The target was a cyanovirin-N domain-containing protein from the leotiomyceta, a group of fungi. Its binding site spanned strands, loops and short helices, and was largely polar, with many acidic residues, asparagines and glycines.

Target sequence: MSFHESATHIELEDGHILKAVLRNEDGDEQESTLDLNTIIGNNDGHFYWEGENFHESASDISFEREGDEETPVLRAVLGNVEGEGQDADINLAERITNINGELVFQ

The starting design was a 70-residue minibinder that faced this site with two helices.

Starting sequence: SRAREERRLERNAANAKEYYMKAREVLERLEASGKSGAGEKIARVQKNLDYYYRQWMDAEEQLEELRAAA

Folding the sequences together gives this model.
Amino acid sequence: MSFHESATHIELEDGHILKAVLRNEDGDEQESTLDLNTIIGNNDGHFYWEGENFHESASDISFEREGDEETPVLRAVLGNVEGEGQDADINLAERITNINGELVFQ
Amino acid sequence: SRAREERRLERNAANAKEYYMKAREVLERLEASGKSGAGEKIARVQKNLDYYYRQWMDAEEQLEELRAAA
Repeated sequence: MSFHESATHIELEDGHILKAVLRNEDGDEQESTLDLNTIIGNNDGHFYWEGENFHESASDISFEREGDEETPVLRAVLGNVEGEGQDADINLAERITNINGELVFQ
Repeated sequence: SRAREERRLERNAANAKEYYMKAREVLERLEASGKSGAGEKIARVQKNLDYYYRQWMDAEEQLEELRAAA
């Protein structure tokens, strides 16, 4: 199950720490964090899953819930190899799930 | 699995090395051009060069550790 569908609150702290209040299997709410720097990198101005430390090469970092499905989208300006800033986005629901109230990269 | 993790690290090291080499070529070109006003772009390319070098070295180090733990 995508984490945003069972979350009551989602935010991005310090530009790289995903923080959510998630419903666990007991029906209780619990807070969970996941440092996106451990699972997302920058490949020539594009977000890259299974990379690292994207925020070191990023500016204008934002998080929004977009569209009718309130998709959890991370956006930033990522530096490319030419030294230019490139608008980038990534759907965090692609690889992040809620497992018993915890954010898990899968 | 260990094999999947090894393939991931190998892919990450190869990708980072490729982008490091490209960024280095860009930096050399910019420095050789002598254009006034290139300093800000040189700084941005240098930052990207440092990022890819770190990703490359970190992936190689993790590979060494993974293989030594077998």

All structures and binding outcomes here were computed, and none should be taken as an experimental result. At each step, a script made substitutions in the template, meaning the best binder design so far.

## Step 1: N15I

The predicted change in binding for N15I was negligible. On binder helix 1, Asn15 had hydrogen-bonded to target Tyr48, whereas isoleucine lay against that residue. A nonpolar contact apparently compensated for a polar one, and the template was kept.

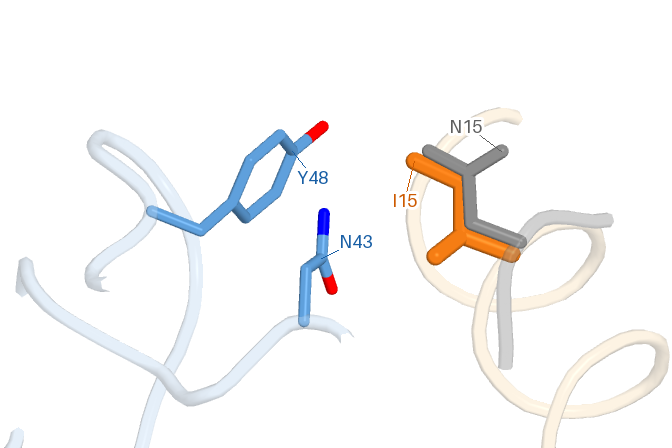
N15I, with the old side chain in gray, the new one in orange, and target Asn43 and Tyr48 in blue. Dashes in these pictures mark polar contacts in a single prediction; only those that persist from model to model count as bonds in the text.

## Step 2: V26F

With V26F, the complex was predicted to form far less readily. Val26 on helix 1 had rested against target Glu82, but the variant could not be placed reliably on the target. The aromatic ring may have needed more room than this spot offered.

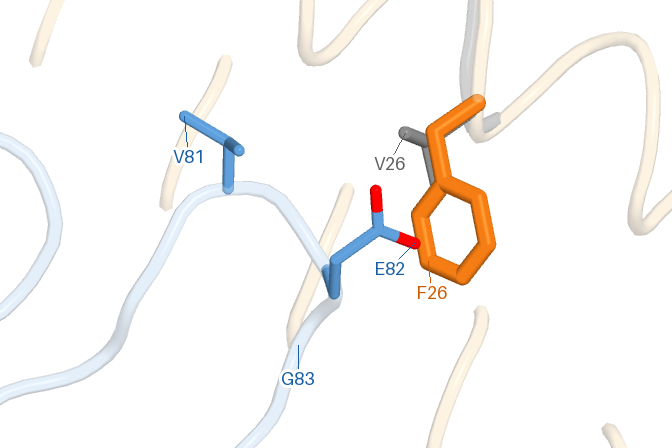
V26F overlaid on the template's pose, with target Val81, Glu82 and Gly83.

## Step 3: R2F

R2F left the modelled interaction essentially undisturbed. At the start of helix 1, neither arginine nor phenylalanine made lasting contact with the target, which probably explained why so different a side chain mattered so little. It was not adopted.

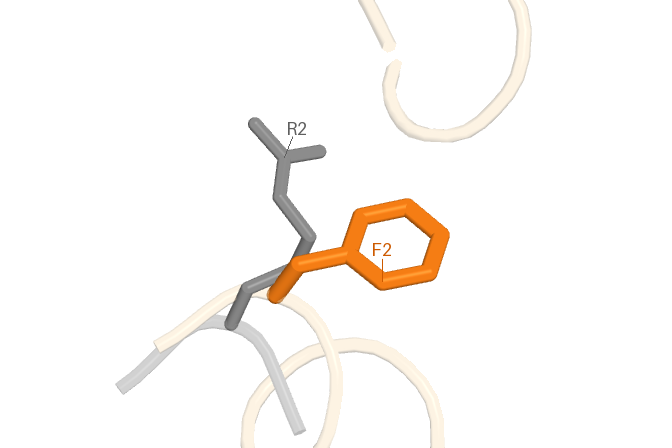
R2F, with no target residue near enough to be drawn.

## Step 4: K41L

The prediction for K41L was a large loss of binding. Lys41 on helix 2 had only grazed target Glu82, and the variant had no dependable bound structure. Removing a positive charge near an acidic loop may have hurt, but so light a contact did not explain the size of the loss.

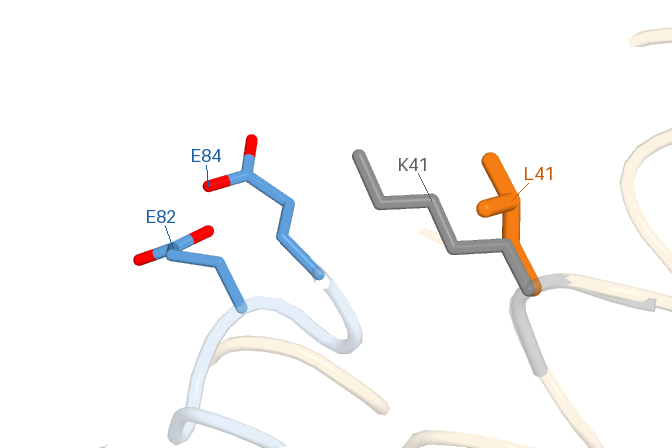
K41L overlaid on the template's pose, with target Glu82 and Glu84.

## Step 5: V26R

Versus the template, V26R was predicted to bind far worse. Arginine might in principle have paired with target Glu82, which valine had touched, yet no clear binding mode emerged. Like phenylalanine, it suggested that this position needed a compact side chain.

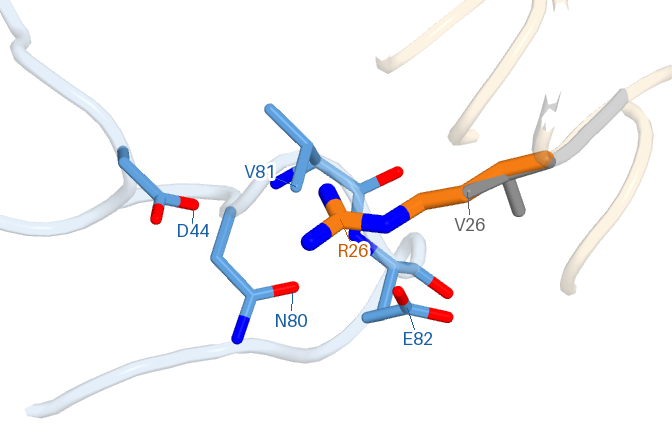
V26R overlaid on the template's pose, with target Asp44, Asn80, Val81 and Glu82.

## Step 6: K47R+Y52N

For K47R+Y52N, the computed change in binding was a large decrease. On helix 2, Lys47 had brushed target Glu56, while Tyr52 had leaned on target Val81 and hydrogen-bonded to the target backbone at Asn42 and Asp44. The variant's placement was uncertain. Losing the ring was a plausible cause, but neither substitution was tested alone.

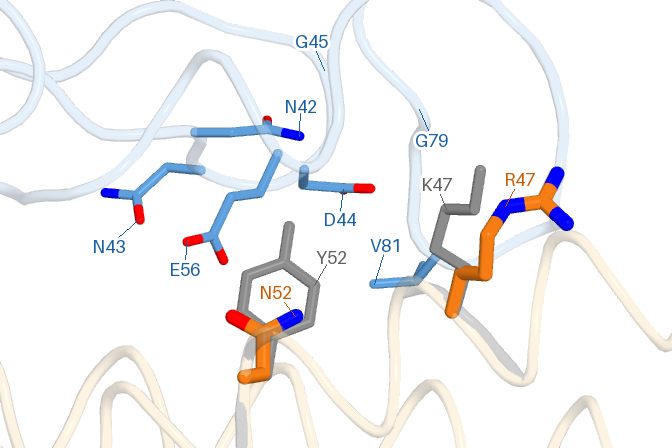
K47R+Y52N overlaid on the template's pose, with target residues including Asn42, Asp44, Glu56 and Val81.

## Step 7: R8W+R54K

When the binder carried R8W+R54K, the complex was expected to form less readily. Arg8 on helix 1 had lain along target Glu50 and hydrogen-bonded to its backbone, and Arg54 on helix 2 had formed a salt bridge with target Glu56. Tryptophan lacks arginine's charge and lysine its broad hydrogen-bonding head, but the new contacts were too uncertain to show which mattered.

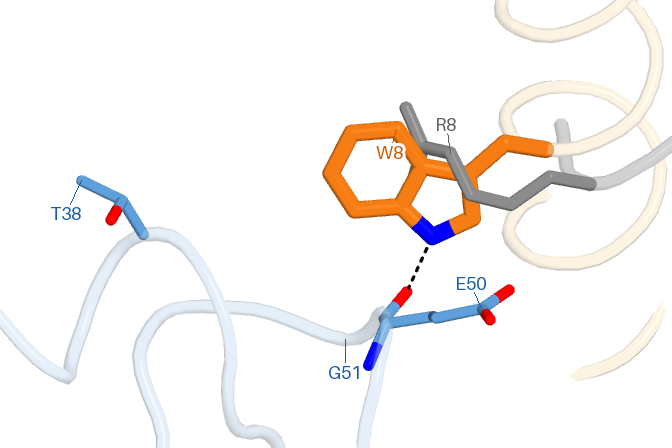
R8W with target Thr38, Glu50 and Gly51.

## Step 8: V26Q+K41Q

V26Q+K41Q severely undermined the modelled interaction. Both original residues had bordered target Glu82, and the variant found no convincing fit. The effects could not be separated, although both positions had already proved sensitive individually.

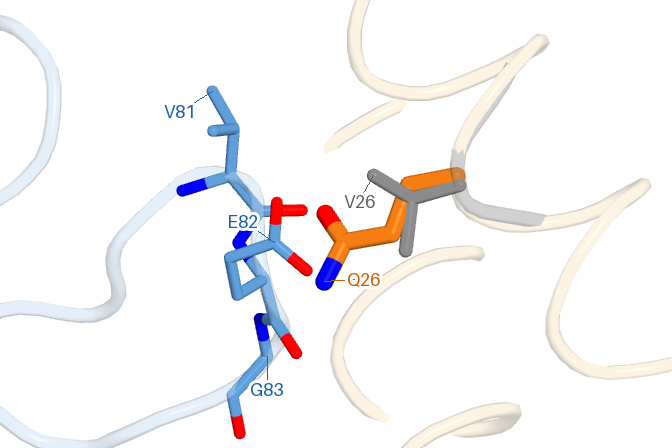
V26Q overlaid on the template's pose, with target Val81, Glu82 and Gly83.

## Step 9: Y51E

The binding prediction for Y51E was a loss. Tyr51 on helix 2 had nestled against target Asn42, Asn53 and Ser57 and hydrogen-bonded to the target backbone at Asn42 and Glu52. Glutamate's contacts could not be established, but a smaller, negative side chain probably suited this acidic surface poorly. The starting design remained the template.

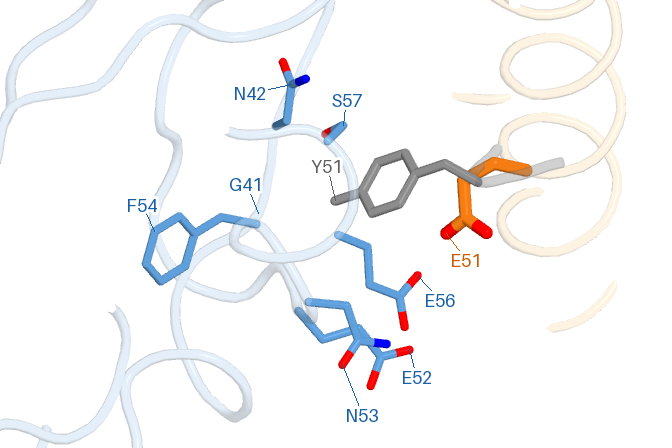
Y51E with target residues including Asn42, Glu52, Asn53, Glu56 and Ser57.

## Step 10: N48M

Compared with the template, N48M was predicted to bind far better. Asn48 on helix 2 had touched target Gly79 and hydrogen-bonded to the backbone of target Asn80. Methionine gave up that bond but reached across both Gly79 and Ser57 of the target, and binder Ala23 came to rest against target Val81.

Glycine and serine leave room for a partner to approach closely, so a longer, flexible, nonpolar side chain plausibly filled this space better. The variant became the template.

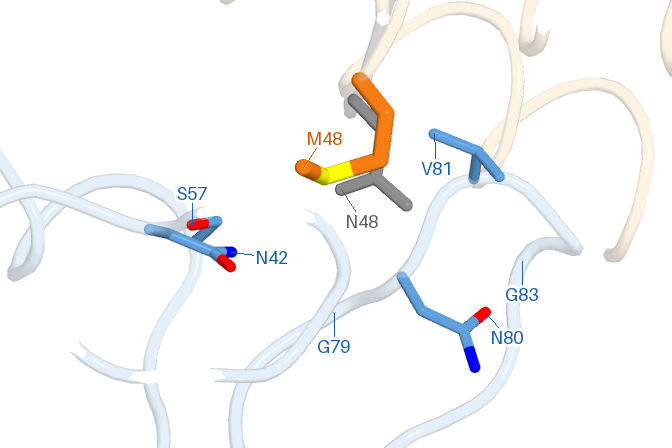
N48M with target residues including Ser57, Gly79, Asn80 and Val81.

## Step 11: Y19N

For Y19N, the computed change in binding was close to none. Tyr19 on helix 1 had covered target Asn43, Asp44 and Val81; asparagine hydrogen-bonded to Asn43 and still met Val81. Binder Lys22 also took over from Ala23 against that valine. These exchanges seemed to balance, and the template kept its tyrosine.

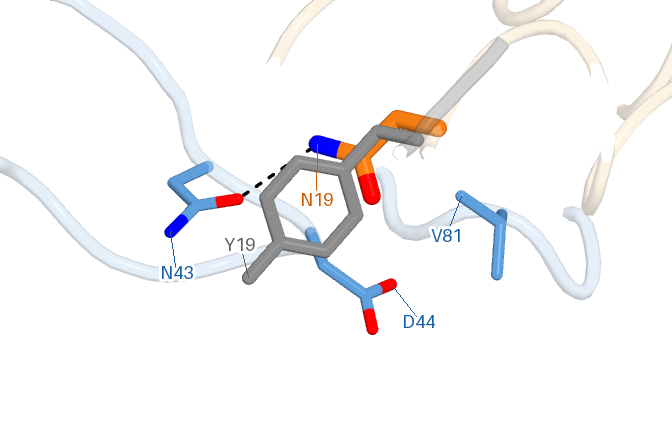
Y19N with target Asn43, Asp44 and Val81.

## Step 12: R11S+Y19K

With R11S+Y19K, the complex was predicted to form less readily. On helix 1, Ser11 lost arginine's salt bridge to target Glu50. Lys19 still touched target Asp44 and Val81 but no longer Asn43, while binder Lys22 gained contact with target Val81. Either substitution, or their combination, could have been responsible, and neither was kept.

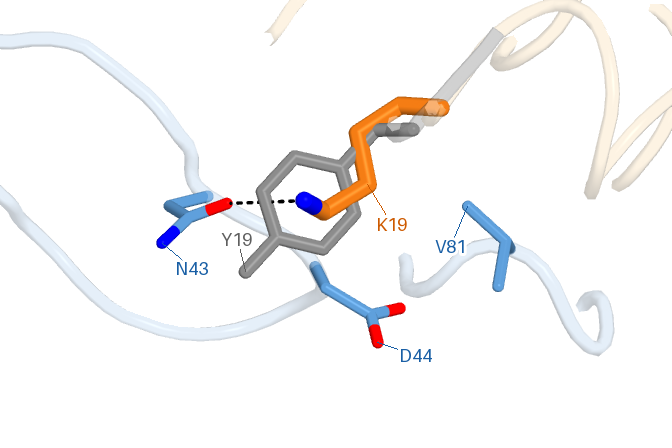
Y19K with target Asn43, Asp44 and Val81.

## Step 13: N15I+K47F

N15I+K47F greatly reinforced the modelled interaction. In this template Asn15 had hydrogen-bonded to target Asn43, and Lys47 to the backbone of target Glu56. Now Ile15 lay against target Tyr48, and Phe47 spread over target Glu56 and Ser57.

Other binder residues adjusted. Arg8 gained a salt bridge to target Glu52, and Met48 reached target Asn80. Tyr51 shifted its hydrogen bonding from the target backbone at Asn42 and Glu52 to that at Asn53, while losing its close packing there.

Even polar residues offer carbon surface, and covering it may have driven the gain. N15I alone had been neutral, which hinted at Phe47, but that was on an earlier template, so the credit belonged to the pair. Both were carried forward.

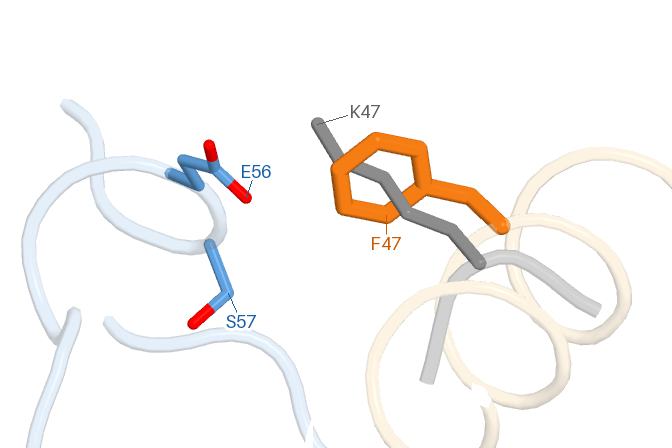
K47F with target Glu56 and Ser57.

## Step 14: M48Y

The prediction for M48Y was a large loss of binding. Tyrosine kept methionine's contacts with target Ser57 and Gly79 and added hydrogen bonds to their backbones, but no longer touched target Asn80. Binder Tyr51 returned to its earlier backbone partners and lost a hydrogen bond to target Ser57. Binder Arg8 lost its bridge to target Glu52, and binder Tyr19 its bond to target Asn43. The rigid ring may have displaced the wider interface, and Met48 stayed.

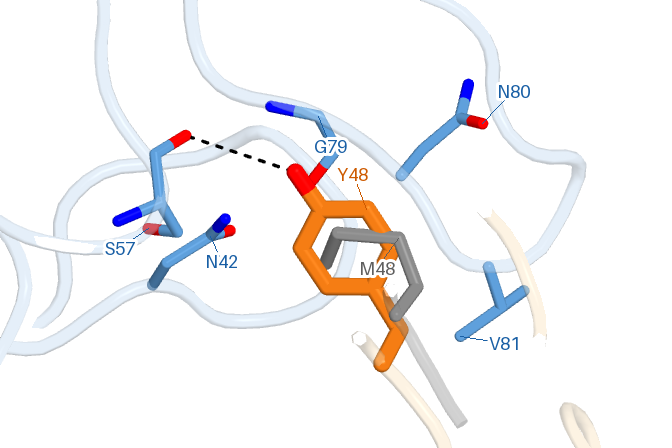
M48Y with target residues including Ser57, Gly79 and Asn80.

## Step 15: Y52F

Versus the template, Y52F was predicted to bind about equally well. Without the hydroxyl, the hydrogen bonds to the target backbone at Asn42 and Asp44 disappeared, but the ring stayed against target Val81, joined by binder Lys22. The ring thus appeared to matter more than the hydroxyl. The template was unchanged.

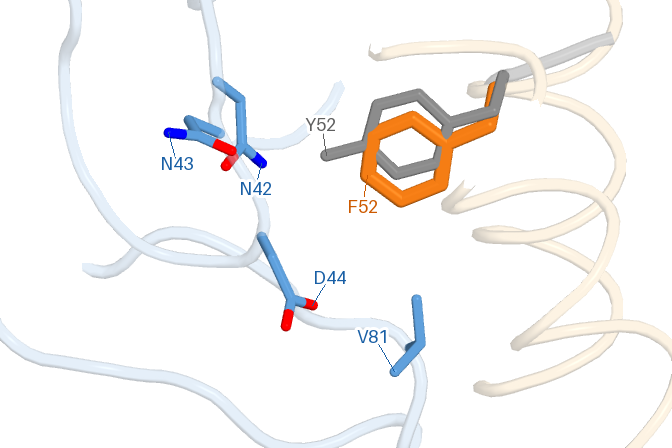
Y52F with target Asn42, Asn43, Asp44 and Val81.

## Step 16: R11L

The expected change in binding for R11L was negligible. Leucine lost the salt bridge to target Glu50 and made no stable contact in its place. That bridge seemed dispensable, perhaps because binder Arg4 and Arg8 also lay by the same glutamate. The template retained Arg11.

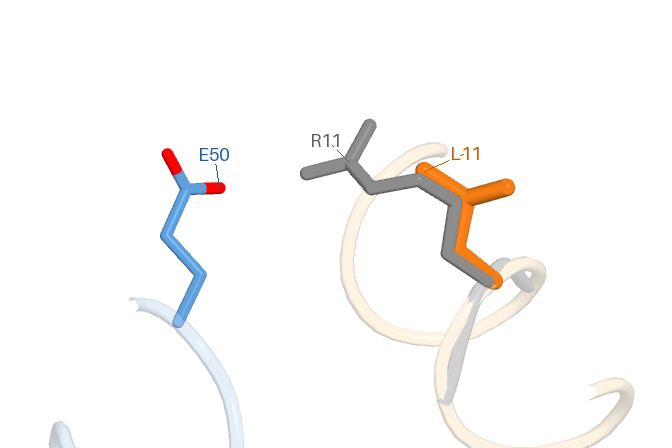
R11L with target Glu50.

## Step 17: E64Q

With E64Q, the complex was predicted to form about as readily as before. Near the end of helix 2, neither residue engaged the target consistently, so the charge was probably too remote to matter. The substitution was not kept.

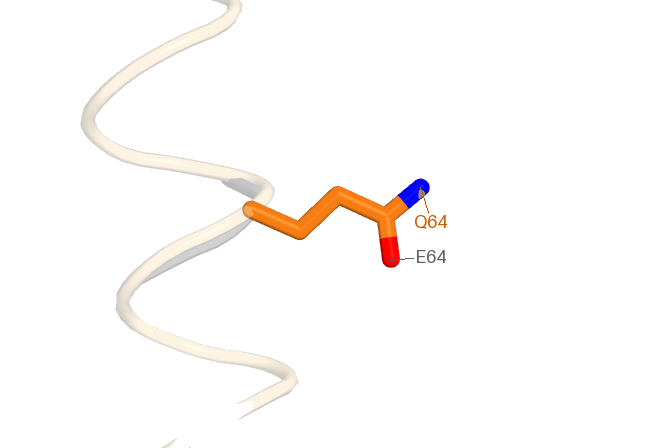
E64Q, with no target residue near enough to be drawn.

## Step 18: N12Q+V26A

N12Q+V26A strongly undermined the computed interaction. Asn12 on helix 1 had hydrogen-bonded to target Tyr48 and the backbone of target Glu50, whereas the longer glutamine only skimmed target Glu50 and Glu52. Ala26 still met target Glu82.

Binder Arg8 lost its hold on target Glu50 and Glu52, and binder Tyr19 its bond to target Asn43. New contacts, including a salt bridge from binder Lys41 to target Glu84, did not compensate. The pattern suggested a disrupted polar network around position 12, though alanine could also have contributed. The pair was discarded.

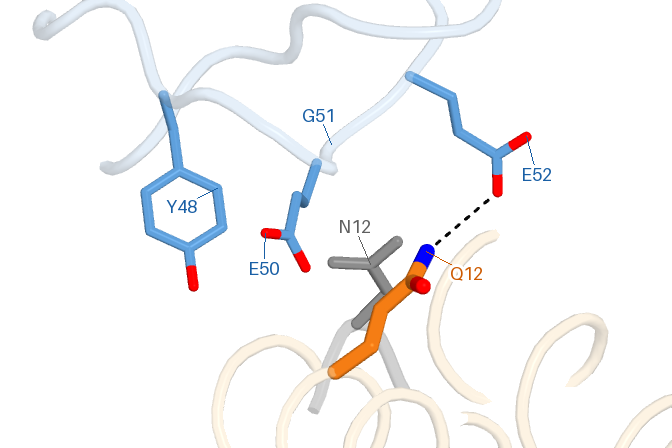
N12Q with target Tyr48, Glu50, Gly51 and Glu52.

## Step 19: V45W+Y51K

The binding prediction for V45W+Y51K was a large loss. Val45 on helix 2 had sat against target Glu82. Tyr51 had contacted target Asn42, Glu56 and Ser57, with hydrogen bonds to that serine and the backbone of target Asn53. The variant could not be positioned with confidence and was set aside. Crowding by tryptophan, loss of the tyrosine, or both could have been the cause.

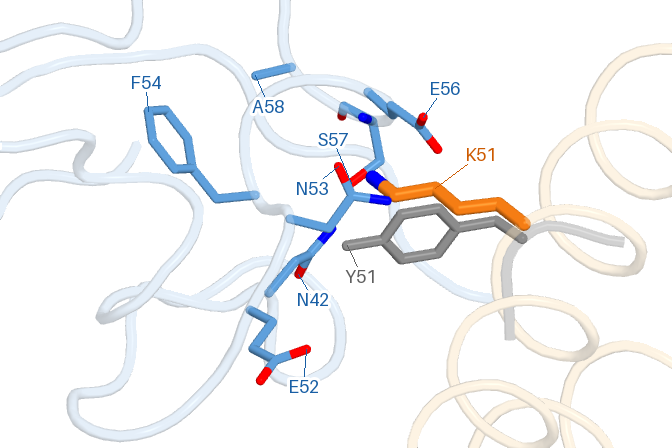
Y51K overlaid on the template's pose, with target residues including Asn42, Asn53, Glu56 and Ser57.

## The resulting design and its lessons

The best design carried N15I+K47F+N48M and was predicted to bind far better than the start, with a confidently modelled interface.

Final sequence: SRAREERRLERNAAIAKEYYMKAREVLERLEASGKSGAGEKIARVQFMLDYYYRQWMDAEEQLEELRAAA

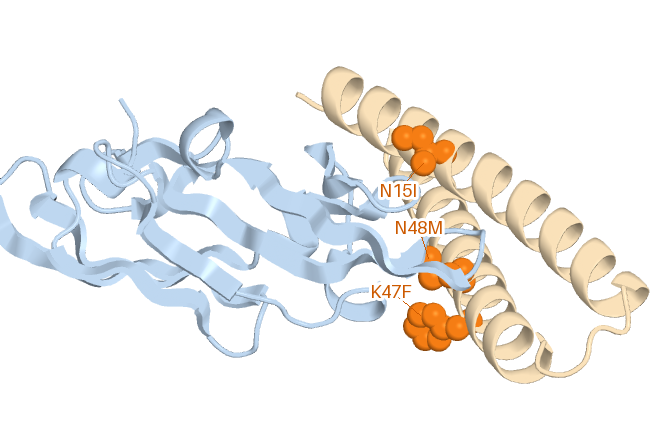
The whole final complex, with the target in pale blue, the binder in pale orange, and side chains that differ from the start as orange spheres.

Although the site was polar, the predictions favored nonpolar and aromatic side chains along the middle of binder helix 2: flexible Met48 over target Ser57, Gly79 and Asn80, Tyr51 beside target Asn42 and Ser57, and a ring at position 52 against target Val81. They also favored Phe47 over target Glu56 and Ser57, in combination with Ile15 against target Tyr48.

Around this center, they favored keeping compact valines at binder positions 26 and 45 beside target Glu82, with Lys41 nearby, and polar Arg8 and Asn12 by target Glu50. The evidence for positions 8, 12 and 45 came only from paired substitutions. Binder positions 2, 11, 19 and 64 tolerated the single changes tried.

The predictions argued against bulky residues at binder position 26, leucine at 41, tyrosine at 48, and a charged replacement for Tyr51. Overall, they appeared to favor side chains that fitted the surface closely over those that merely offered another hydrogen bond or an opposite charge.